# Reading a nanobody's interface with L-rhamnose mutarotase

The starting nanobody covers a patch of helices and loops on L-rhamnose mutarotase from Lentisphaera, where nonpolar side chains lie beside charged ones and exposed backbone. Every structure and outcome here is a computer prediction, not a laboratory measurement.

Target: MSEAIYGSTNPKESLDKDSVQRFGSMVELDLEKEAYYRELHANVWEGVQAKIHECNIRNYNIFVAPINGKKYLFSFFEYVGTDLEADMGKFPQDEETLRWWKETDPCQKRVEGTPDGEQWLGLERVFYQA

Starting binder: QVQLQESGGGLVQAGGSLRLSCAASGSNIDVFNMGWYRQAPGKQRELVAHSEPRYPPTYADSVKGRFTISRDNAKNTVYLQMNSLKPEDTAVYYCNAYPSQLPPVLFDYWGQGTQVTVSS

Predicted starting complex, target first:
Amino acid sequence: MSEAIYGSTNPKESLDKDSVQRFGSMVELDLEKEAYYRELHANVWEGVQAKIHECNIRNYNIFVAPINGKKYLFSFFEYVGTDLEADMGKFPQDEETLRWWKETDPCQKRVEGTPDGEQWLGLERVFYQA
Amino acid sequence: QVQLQESGGGLVQAGGSLRLSCAASGSNIDVFNMGWYRQAPGKQRELVAHSEPRYPPTYADSVKGRFTISRDNAKNTVYLQMNSLKPEDTAVYYCNAYPSQLPPVLFDYWGQGTQVTVSS
Repeated sequence: MSEAIYGSTNPKESLDKDSVQRFGSMVELDLEKEAYYRELHANVWEGVQAKIHECNIRNYNIFVAPINGKKYLFSFFEYVGTDLEADMGKFPQDEETLRWWKETDPCQKRVEGTPDGEQWLGLERVFYQA
Repeated sequence: QVQLQESGGGLVQAGGSLRLSCAASGSNIDVFNMGWYRQAPGKQRELVAHSEPRYPPTYADSVKGRFTISRDNAKNTVYLQMNSLKPEDTAVYYCNAYPSQLPPVLFDYWGQGTQVTVSS
């Protein structure tokens, strides 16, 4: 069990001094569906983009890393709102988001260490500089 | 808004069987993780069975081999088949759902519960 080490460039607080929360996560990319995944994310549906913006998510990035014959997705985004639970609750009420998830979910495989019932493994931040 | 309605509870003798149903409305369960939880009087609510769209179901150790969770996406319904029932299975059983792309701690839906009573 690794223990977190906190300091001035790895603070314990989740809300950074600019009033933003920053989230990193990872999941495995199914190689048989990689081309479709890339097509989807090169041309994200307009309603999906609008919902992400409405939920106060900014600077949303998804990176692909090839590791030992597999590929992994690493995501990062900033949350700039004031009520994370309320904003996240808007996603499952949006029909276009549900249709989008029906397309993206099968392209992703849970990695070892992800809590039961979660798809993306939340990543521990160890360094932050504004 | 997603709503969940449980049914199929009742009184049954030890060794008997029941099938619980959880009908969903307001969305398609294809992209939802679904689970059955139970709460006996004076105890905390506990996970019984969990179904994810693309993964094998999981079960509490106390019910493995006796209970089976399943889905019927055409009817937008999740089932819990309970066999070889024991008095210790007596509880209110709740259906739970949340989108597979979101963690359950952030947002989920619960049904009203259905009573299962197993007599000795």

Numbering runs sequentially along each chain, not by an antibody scheme. Each mutant is built on the running best, initially the starting binder, and compared with it.

## 1. R54S+L106I

Q: CDR2's Arg54 forms a salt bridge with target Asp105 and hydrogen bonds nearby; CDR3's Leu106 grazes target Leu84, Glu85 and Met88. Would R54S+L106I leave predicted binding unaffected?

A: No, it would drop, and no reliable pose emerges. Serine lacks arginine's reach and charge, a possible cause, though Ile106 may contribute.

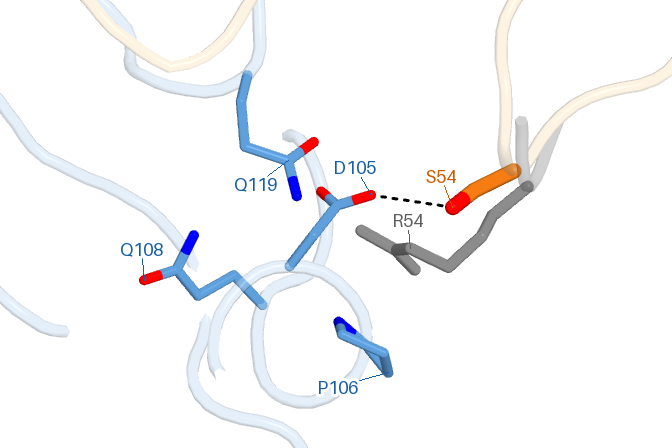
R54S near target Asp105, Pro106, Gln108 and Gln119, with the old side chain gray, the new orange and target residues blue. The close-ups each come from a single predicted structure, whose polar contacts are dashed; the description keeps to bonds found in a majority of the models.

## 2. F107V

Q: CDR3's Phe107 rests on target Gly89 and Pro92. Would we regret ordering F107V?

A: No, predicted binding improves greatly, making this the running best. Val107 meets target Met88 and Gly89. A smaller nonpolar group probably fits this helix better, even though binder Glu52 loses a hydrogen bond.

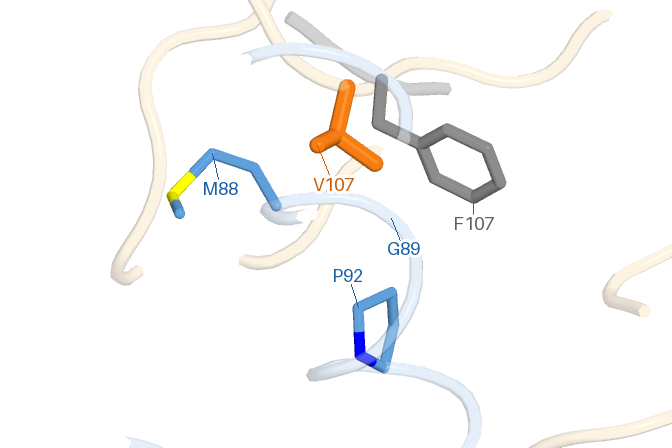
F107V near target Met88, Gly89 and Pro92.

## 3. D30V+V31P+L106Y

Q: In CDR1, Asp30 pairs with target Lys102, and Val31 touches target Trp101 and Lys102. Binder Leu106 meets target Leu84. Say we make D30V+V31P+L106Y: gain, loss or no real change?

A: A large predicted loss, without a credible pose. Removing the charge, stiffening CDR1 or enlarging residue 106 could each be responsible.

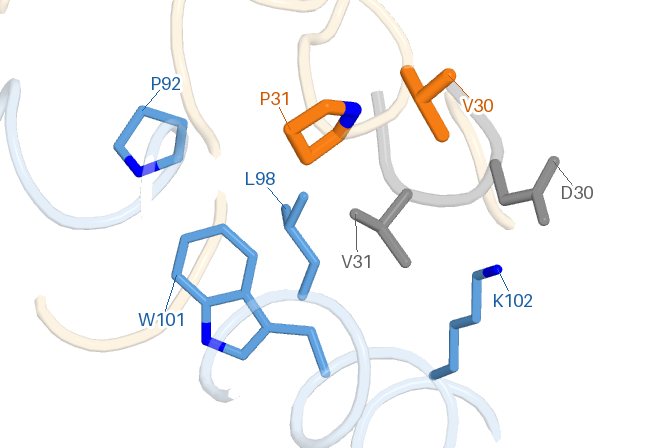
D30V and V31P near target Leu98, Trp101 and Lys102.

## 4. F32T+N33D

Q: CDR1's Phe32 touches target Pro92, and Asn33 hydrogen-bonds to target Gly117's backbone. Would F32T+N33D leave predicted binding as it is?

A: No, it would fall sharply, leaving the pose uncertain. Aspartate may be unwelcome near target Asp116 and Glu118, but its effect cannot be separated from threonine's.

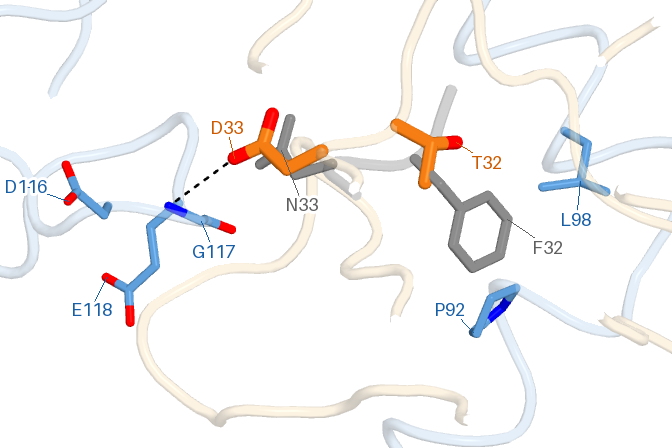
F32T and N33D near target Pro92, Gly117 and Glu118.

## 5. V107S

Q: Binder Val107 sits against target Met88 and Gly89. Is V107S an order we would regret?

A: Probably; predicted binding gets much worse. Ser107 only brushes target Gly89 and Pro92. Smallness alone seems insufficient: the site apparently needs valine's nonpolar surface.

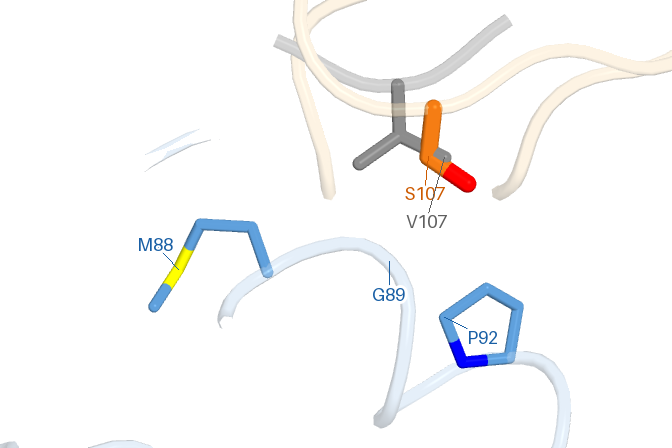
V107S near target Met88, Gly89 and Pro92.

## 6. Y55E+L106F+Y109S

Q: Binder Tyr55 lies against target Arg110 and bonds to its backbone; Leu106 and Tyr109 touch target Leu84 and Pro92, respectively. Does Y55E+L106F+Y109S bring gain, loss or neither?

A: A heavy predicted loss, with no dependable pose. Removing both tyrosine rings may cost packing, or Phe106 may fit poorly.

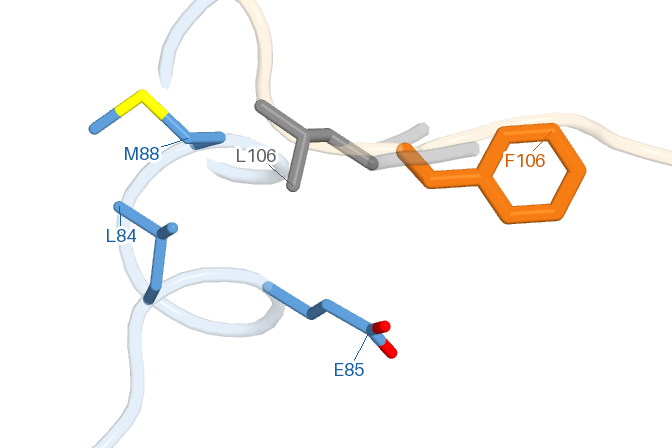
L106F near target Leu84, Glu85 and Met88, with the mutant laid onto the earlier design's pose.

## 7. P99V+P104F

Q: In CDR3, Pro99 touches target Pro92 and Trp101, and Pro104 touches target Glu118. Is predicted binding indifferent to P99V+P104F?

A: No, it rises, and this becomes the running best. Val99 keeps proline's partners, while Phe104 reaches Phe23 and Phe77 on the target's strands. Aromatic packing plausibly outweighs losing binder Arg54's salt bridge, though replacing either proline could also reshape the loop.

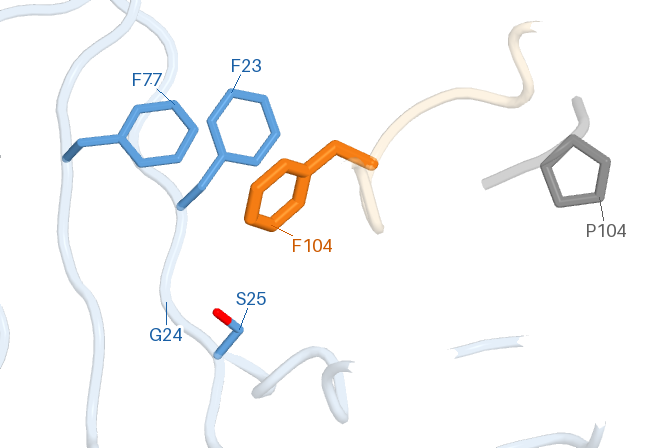
P104F near target Phe23 and Phe77, with the old binder laid onto the new pose.

## 8. F32L+Q101H+F104Y

Q: Binder Phe32 touches target Pro92 and Leu98; Gln101 meets target Trp101 and bonds to Asp105; Phe104 meets target Phe23 and Phe77. Would we regret F32L+Q101H+F104Y?

A: No, predicted binding improves, giving a new running best. His101 adds a hydrogen bond to target Gln119, Tyr104 adds target Met88, and Leu32 just skims target Pro92. Binder Tyr98 now bonds to target Glu118. These additions probably help, but no single change can be credited.

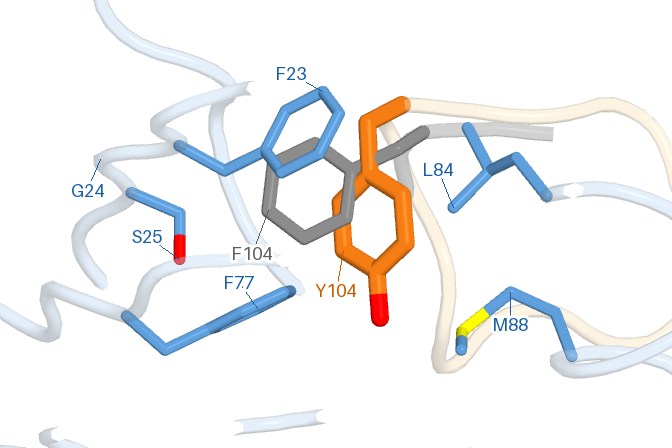
F104Y near target Phe23, Phe77 and Met88.

## 9. S27D+P103T+Y109K

Q: Binder Ser27 bonds to target Pro92's backbone, Tyr109 rests on that proline, and Pro103 lies against target Trp120. With S27D+P103T+Y109K, is there gain, loss or no real change?

A: A large predicted loss, with no convincing pose. New charges near target Pro92 may be unsuitable, or CDR3 may need Pro103's rigidity.

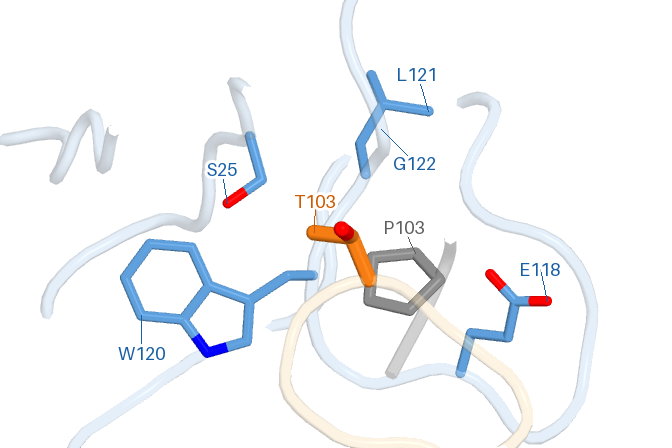
P103T near target Ser25, Glu118 and Trp120.

## 10. L102Q

Q: CDR3's Leu102 contacts target Met88. Would predicted binding hold steady with L102Q?

A: No, it would drop steeply. Gln102 instead touches target Trp120 and bonds to target Ser25 and Ser75, while binder Ser100 loses bonds to target Gln119. The new polar contacts apparently cannot replace leucine's nonpolar fit.

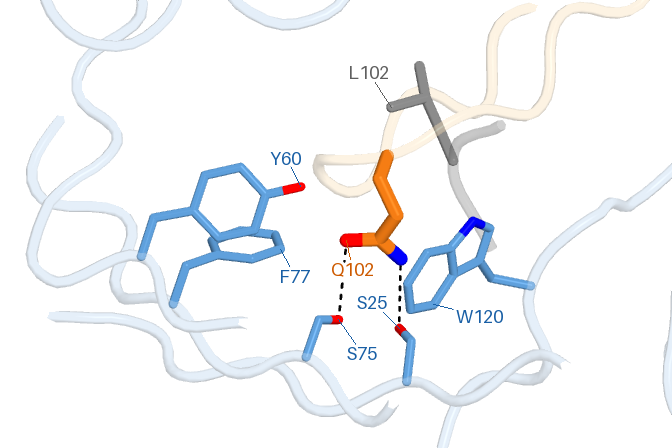
L102Q near target Ser25, Ser75 and Trp120, with the old binder laid onto the new pose.

## 11. H101F

Q: Binder His101 touches target Trp101 and hydrogen-bonds to target Asp105 and Gln119. Would ordering H101F be regrettable?

A: Probably; predicted binding is far weaker. Phe101 lies against target Met88, Phe91 and Trp101, and binder Tyr98 leaves target Glu118. Phenylalanine keeps a ring but cannot make histidine's hydrogen bonds, the likely problem.

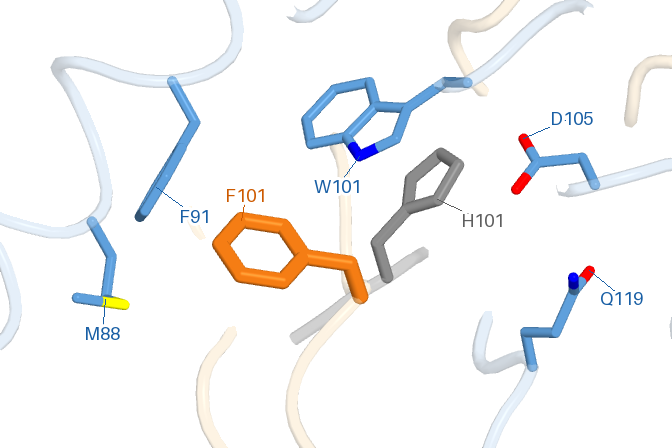
H101F near target Phe91, Trp101, Asp105 and Gln119.

## 12. R54Y+H101N+P103Y

Q: Binder Arg54 touches target Asp105 and Pro106, His101 links target Asp105 and Gln119, and Pro103 meets target Trp120. Say we make R54Y+H101N+P103Y: gain, loss or neither?

A: A large predicted loss. Tyr54 keeps the packing but loses a bond to the target's backbone, Asn101 holds target Asp105 but not Gln119, and Tyr103 shifts to target Phe77. Any of these could matter.

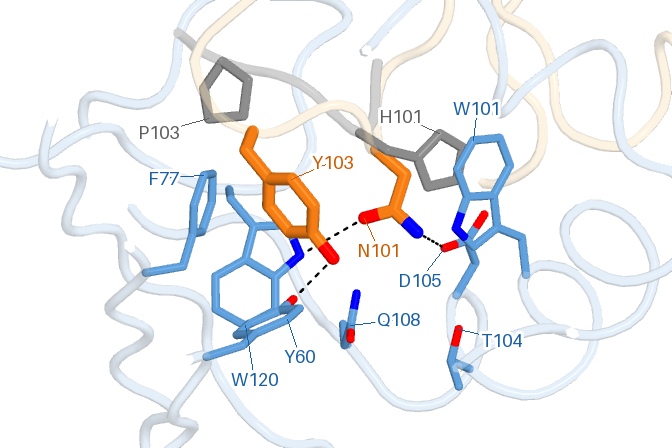
H101N and P103Y near target Phe77, Trp101, Asp105 and Trp120.

## 13. Y98L

Q: CDR3's Tyr98 lies against target Glu118 and hydrogen-bonds to it. Would Y98L leave predicted binding untouched?

A: No, it would fall a long way, and no trustworthy pose remains. Leucine lacks both the ring and the hydroxyl that seem to suit this glutamate.

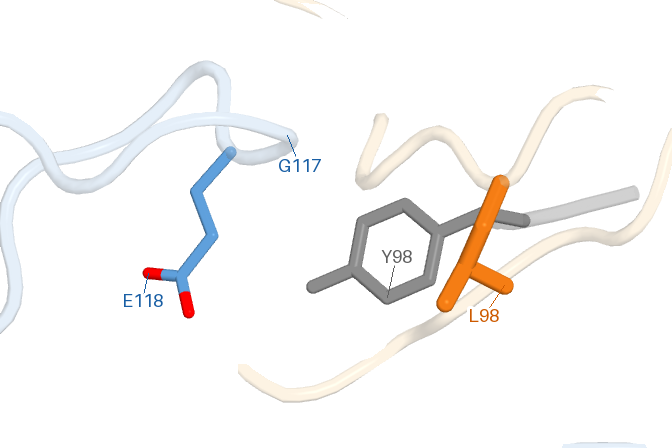
Y98L near target Gly117 and Glu118.

## 14. N33Y+V105E

Q: Binder Asn33 bonds to target Gly117's backbone, and Val105 nestles against target Leu84, Glu85 and Met88. Would we regret N33Y+V105E?

A: Probably; predicted binding gets much worse, and the pose is unresolved. Glu105 may be repelled by target Glu85, or Tyr33 may crowd the target loop.

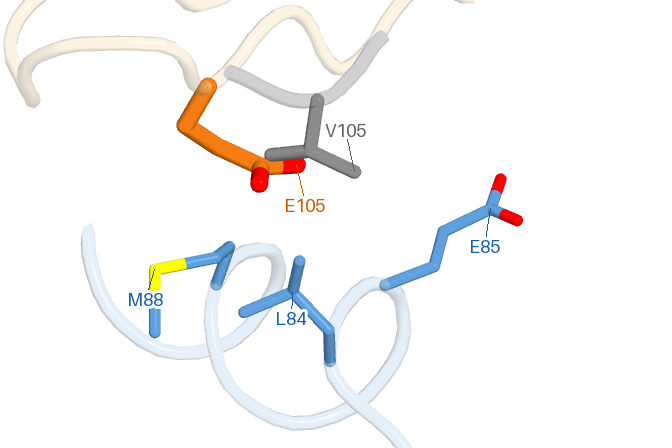
V105E near target Leu84, Glu85 and Met88.

## 15. Y104D

Q: Binder Tyr104 contacts target Phe23, Phe77 and Met88. Is Y104D a gain, a loss or no real change?

A: A predicted loss. Asp104 retains only target Phe23. A short, charged side chain probably covers this nonpolar patch less well than an aromatic ring.

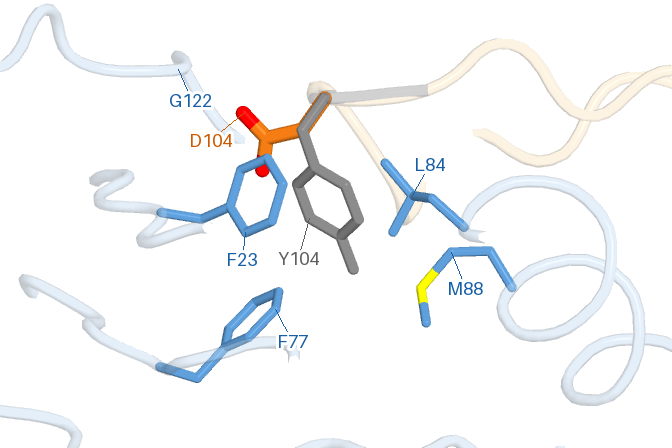
Y104D near target Phe23, Phe77 and Met88.

## 16. E52L+R54Q

Q: CDR2's Glu52 forms a salt bridge with target Arg110 and bonds to target Gly117's backbone; Arg54 bonds to target Asp105's backbone. Would predicted binding be the same after E52L+R54Q?

A: No, it would be far lower. Leu52 merely rests on target Gly117, and Gln54 touches target Asp105 and Pro106 without the bond. Losing these polar links is the likely cost, with each change's share unknown.

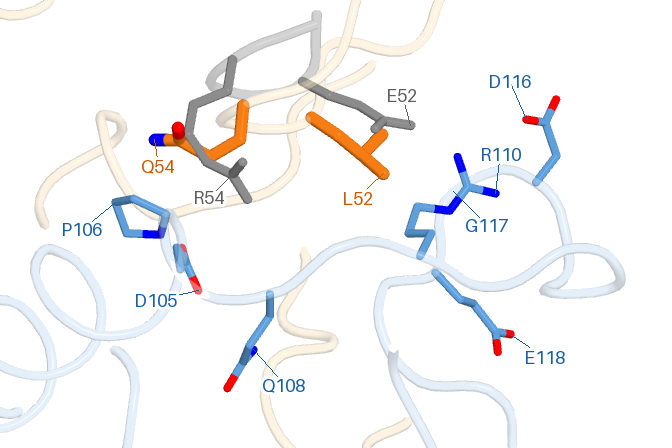
E52L and R54Q near target Asp105, Pro106, Arg110 and Gly117.

## 17. D30Y+Y55W

Q: Binder Asp30 pairs with target Lys102, and Tyr55 leans on target Arg110. Is D30Y+Y55W an order to regret?

A: Probably; predicted binding worsens greatly. Tyr30 touches target Leu98 and Lys102 but cannot form a salt bridge, and Trp55 finds no lasting contact. Either could explain the decline.

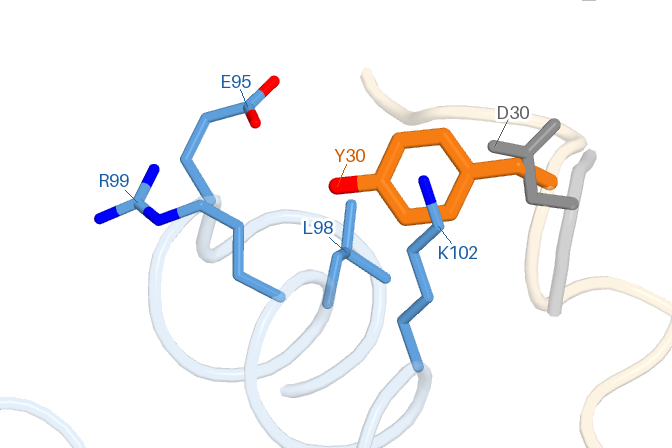
D30Y near target Leu98 and Lys102.

## 18. L102V

Q: Binder Leu102 rests on target Met88. Say we make L102V: gain, loss or no real change?

A: A predicted loss. Val102 still touches target Met88, but binder Tyr104 no longer does. The contacts explain little, though leucine's extra length may support the local packing.

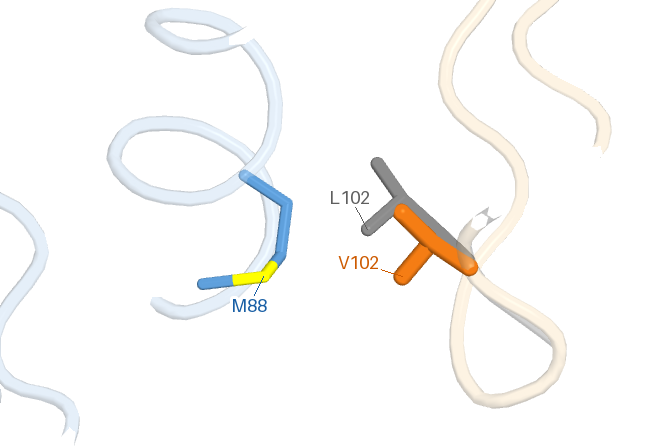
L102V beside target Met88.

## The overall best

Mutant 8 is the best design, with a confidently modelled interface and predicted binding far above the start. It carries F32L+P99V+Q101H+P104Y+F107V, position 104 having passed through phenylalanine.

Final binder: QVQLQESGGGLVQAGGSLRLSCAASGSNIDVLNMGWYRQAPGKQRELVAHSEPRYPPTYADSVKGRFTISRDNAKNTVYLQMNSLKPEDTAVYYCNAYVSHLPYVLVDYWGQGTQVTVSS

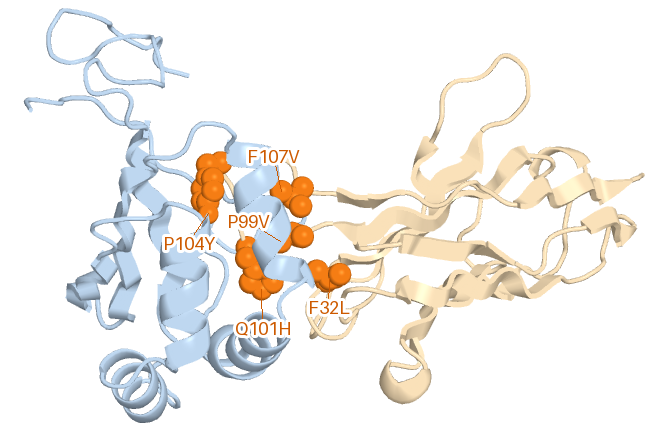
The final complex, with the target pale blue, the binder pale orange and side chains that differ from the start as orange spheres.

## What this target wants

The predictions favor a CDR3 that joins nonpolar packing to well-placed hydrogen bonds. Around target Met88, they prefer leucine at binder position 102 and compact valine at 107, with an aromatic ring at 104 covering target Phe23 and Phe77. On the polar side, they favor binder Tyr98 against target Glu118 and binder His101 linking target Asp105 and Gln119.

They also favor keeping the binder's Asp30 and Glu52 opposite target Lys102 and Arg110, along with binder Asn33, Arg54, Tyr55, Pro103 and Val105. That evidence is weaker, since these were only changed in combinations.

The predictions argue against the polar replacements tried at 102, 104 and 107, purely nonpolar ones at 98 and 101, shortening Leu102, and phenylalanine's bulk at 107. New contacts do not ensure better predicted binding, particularly when they displace existing ones.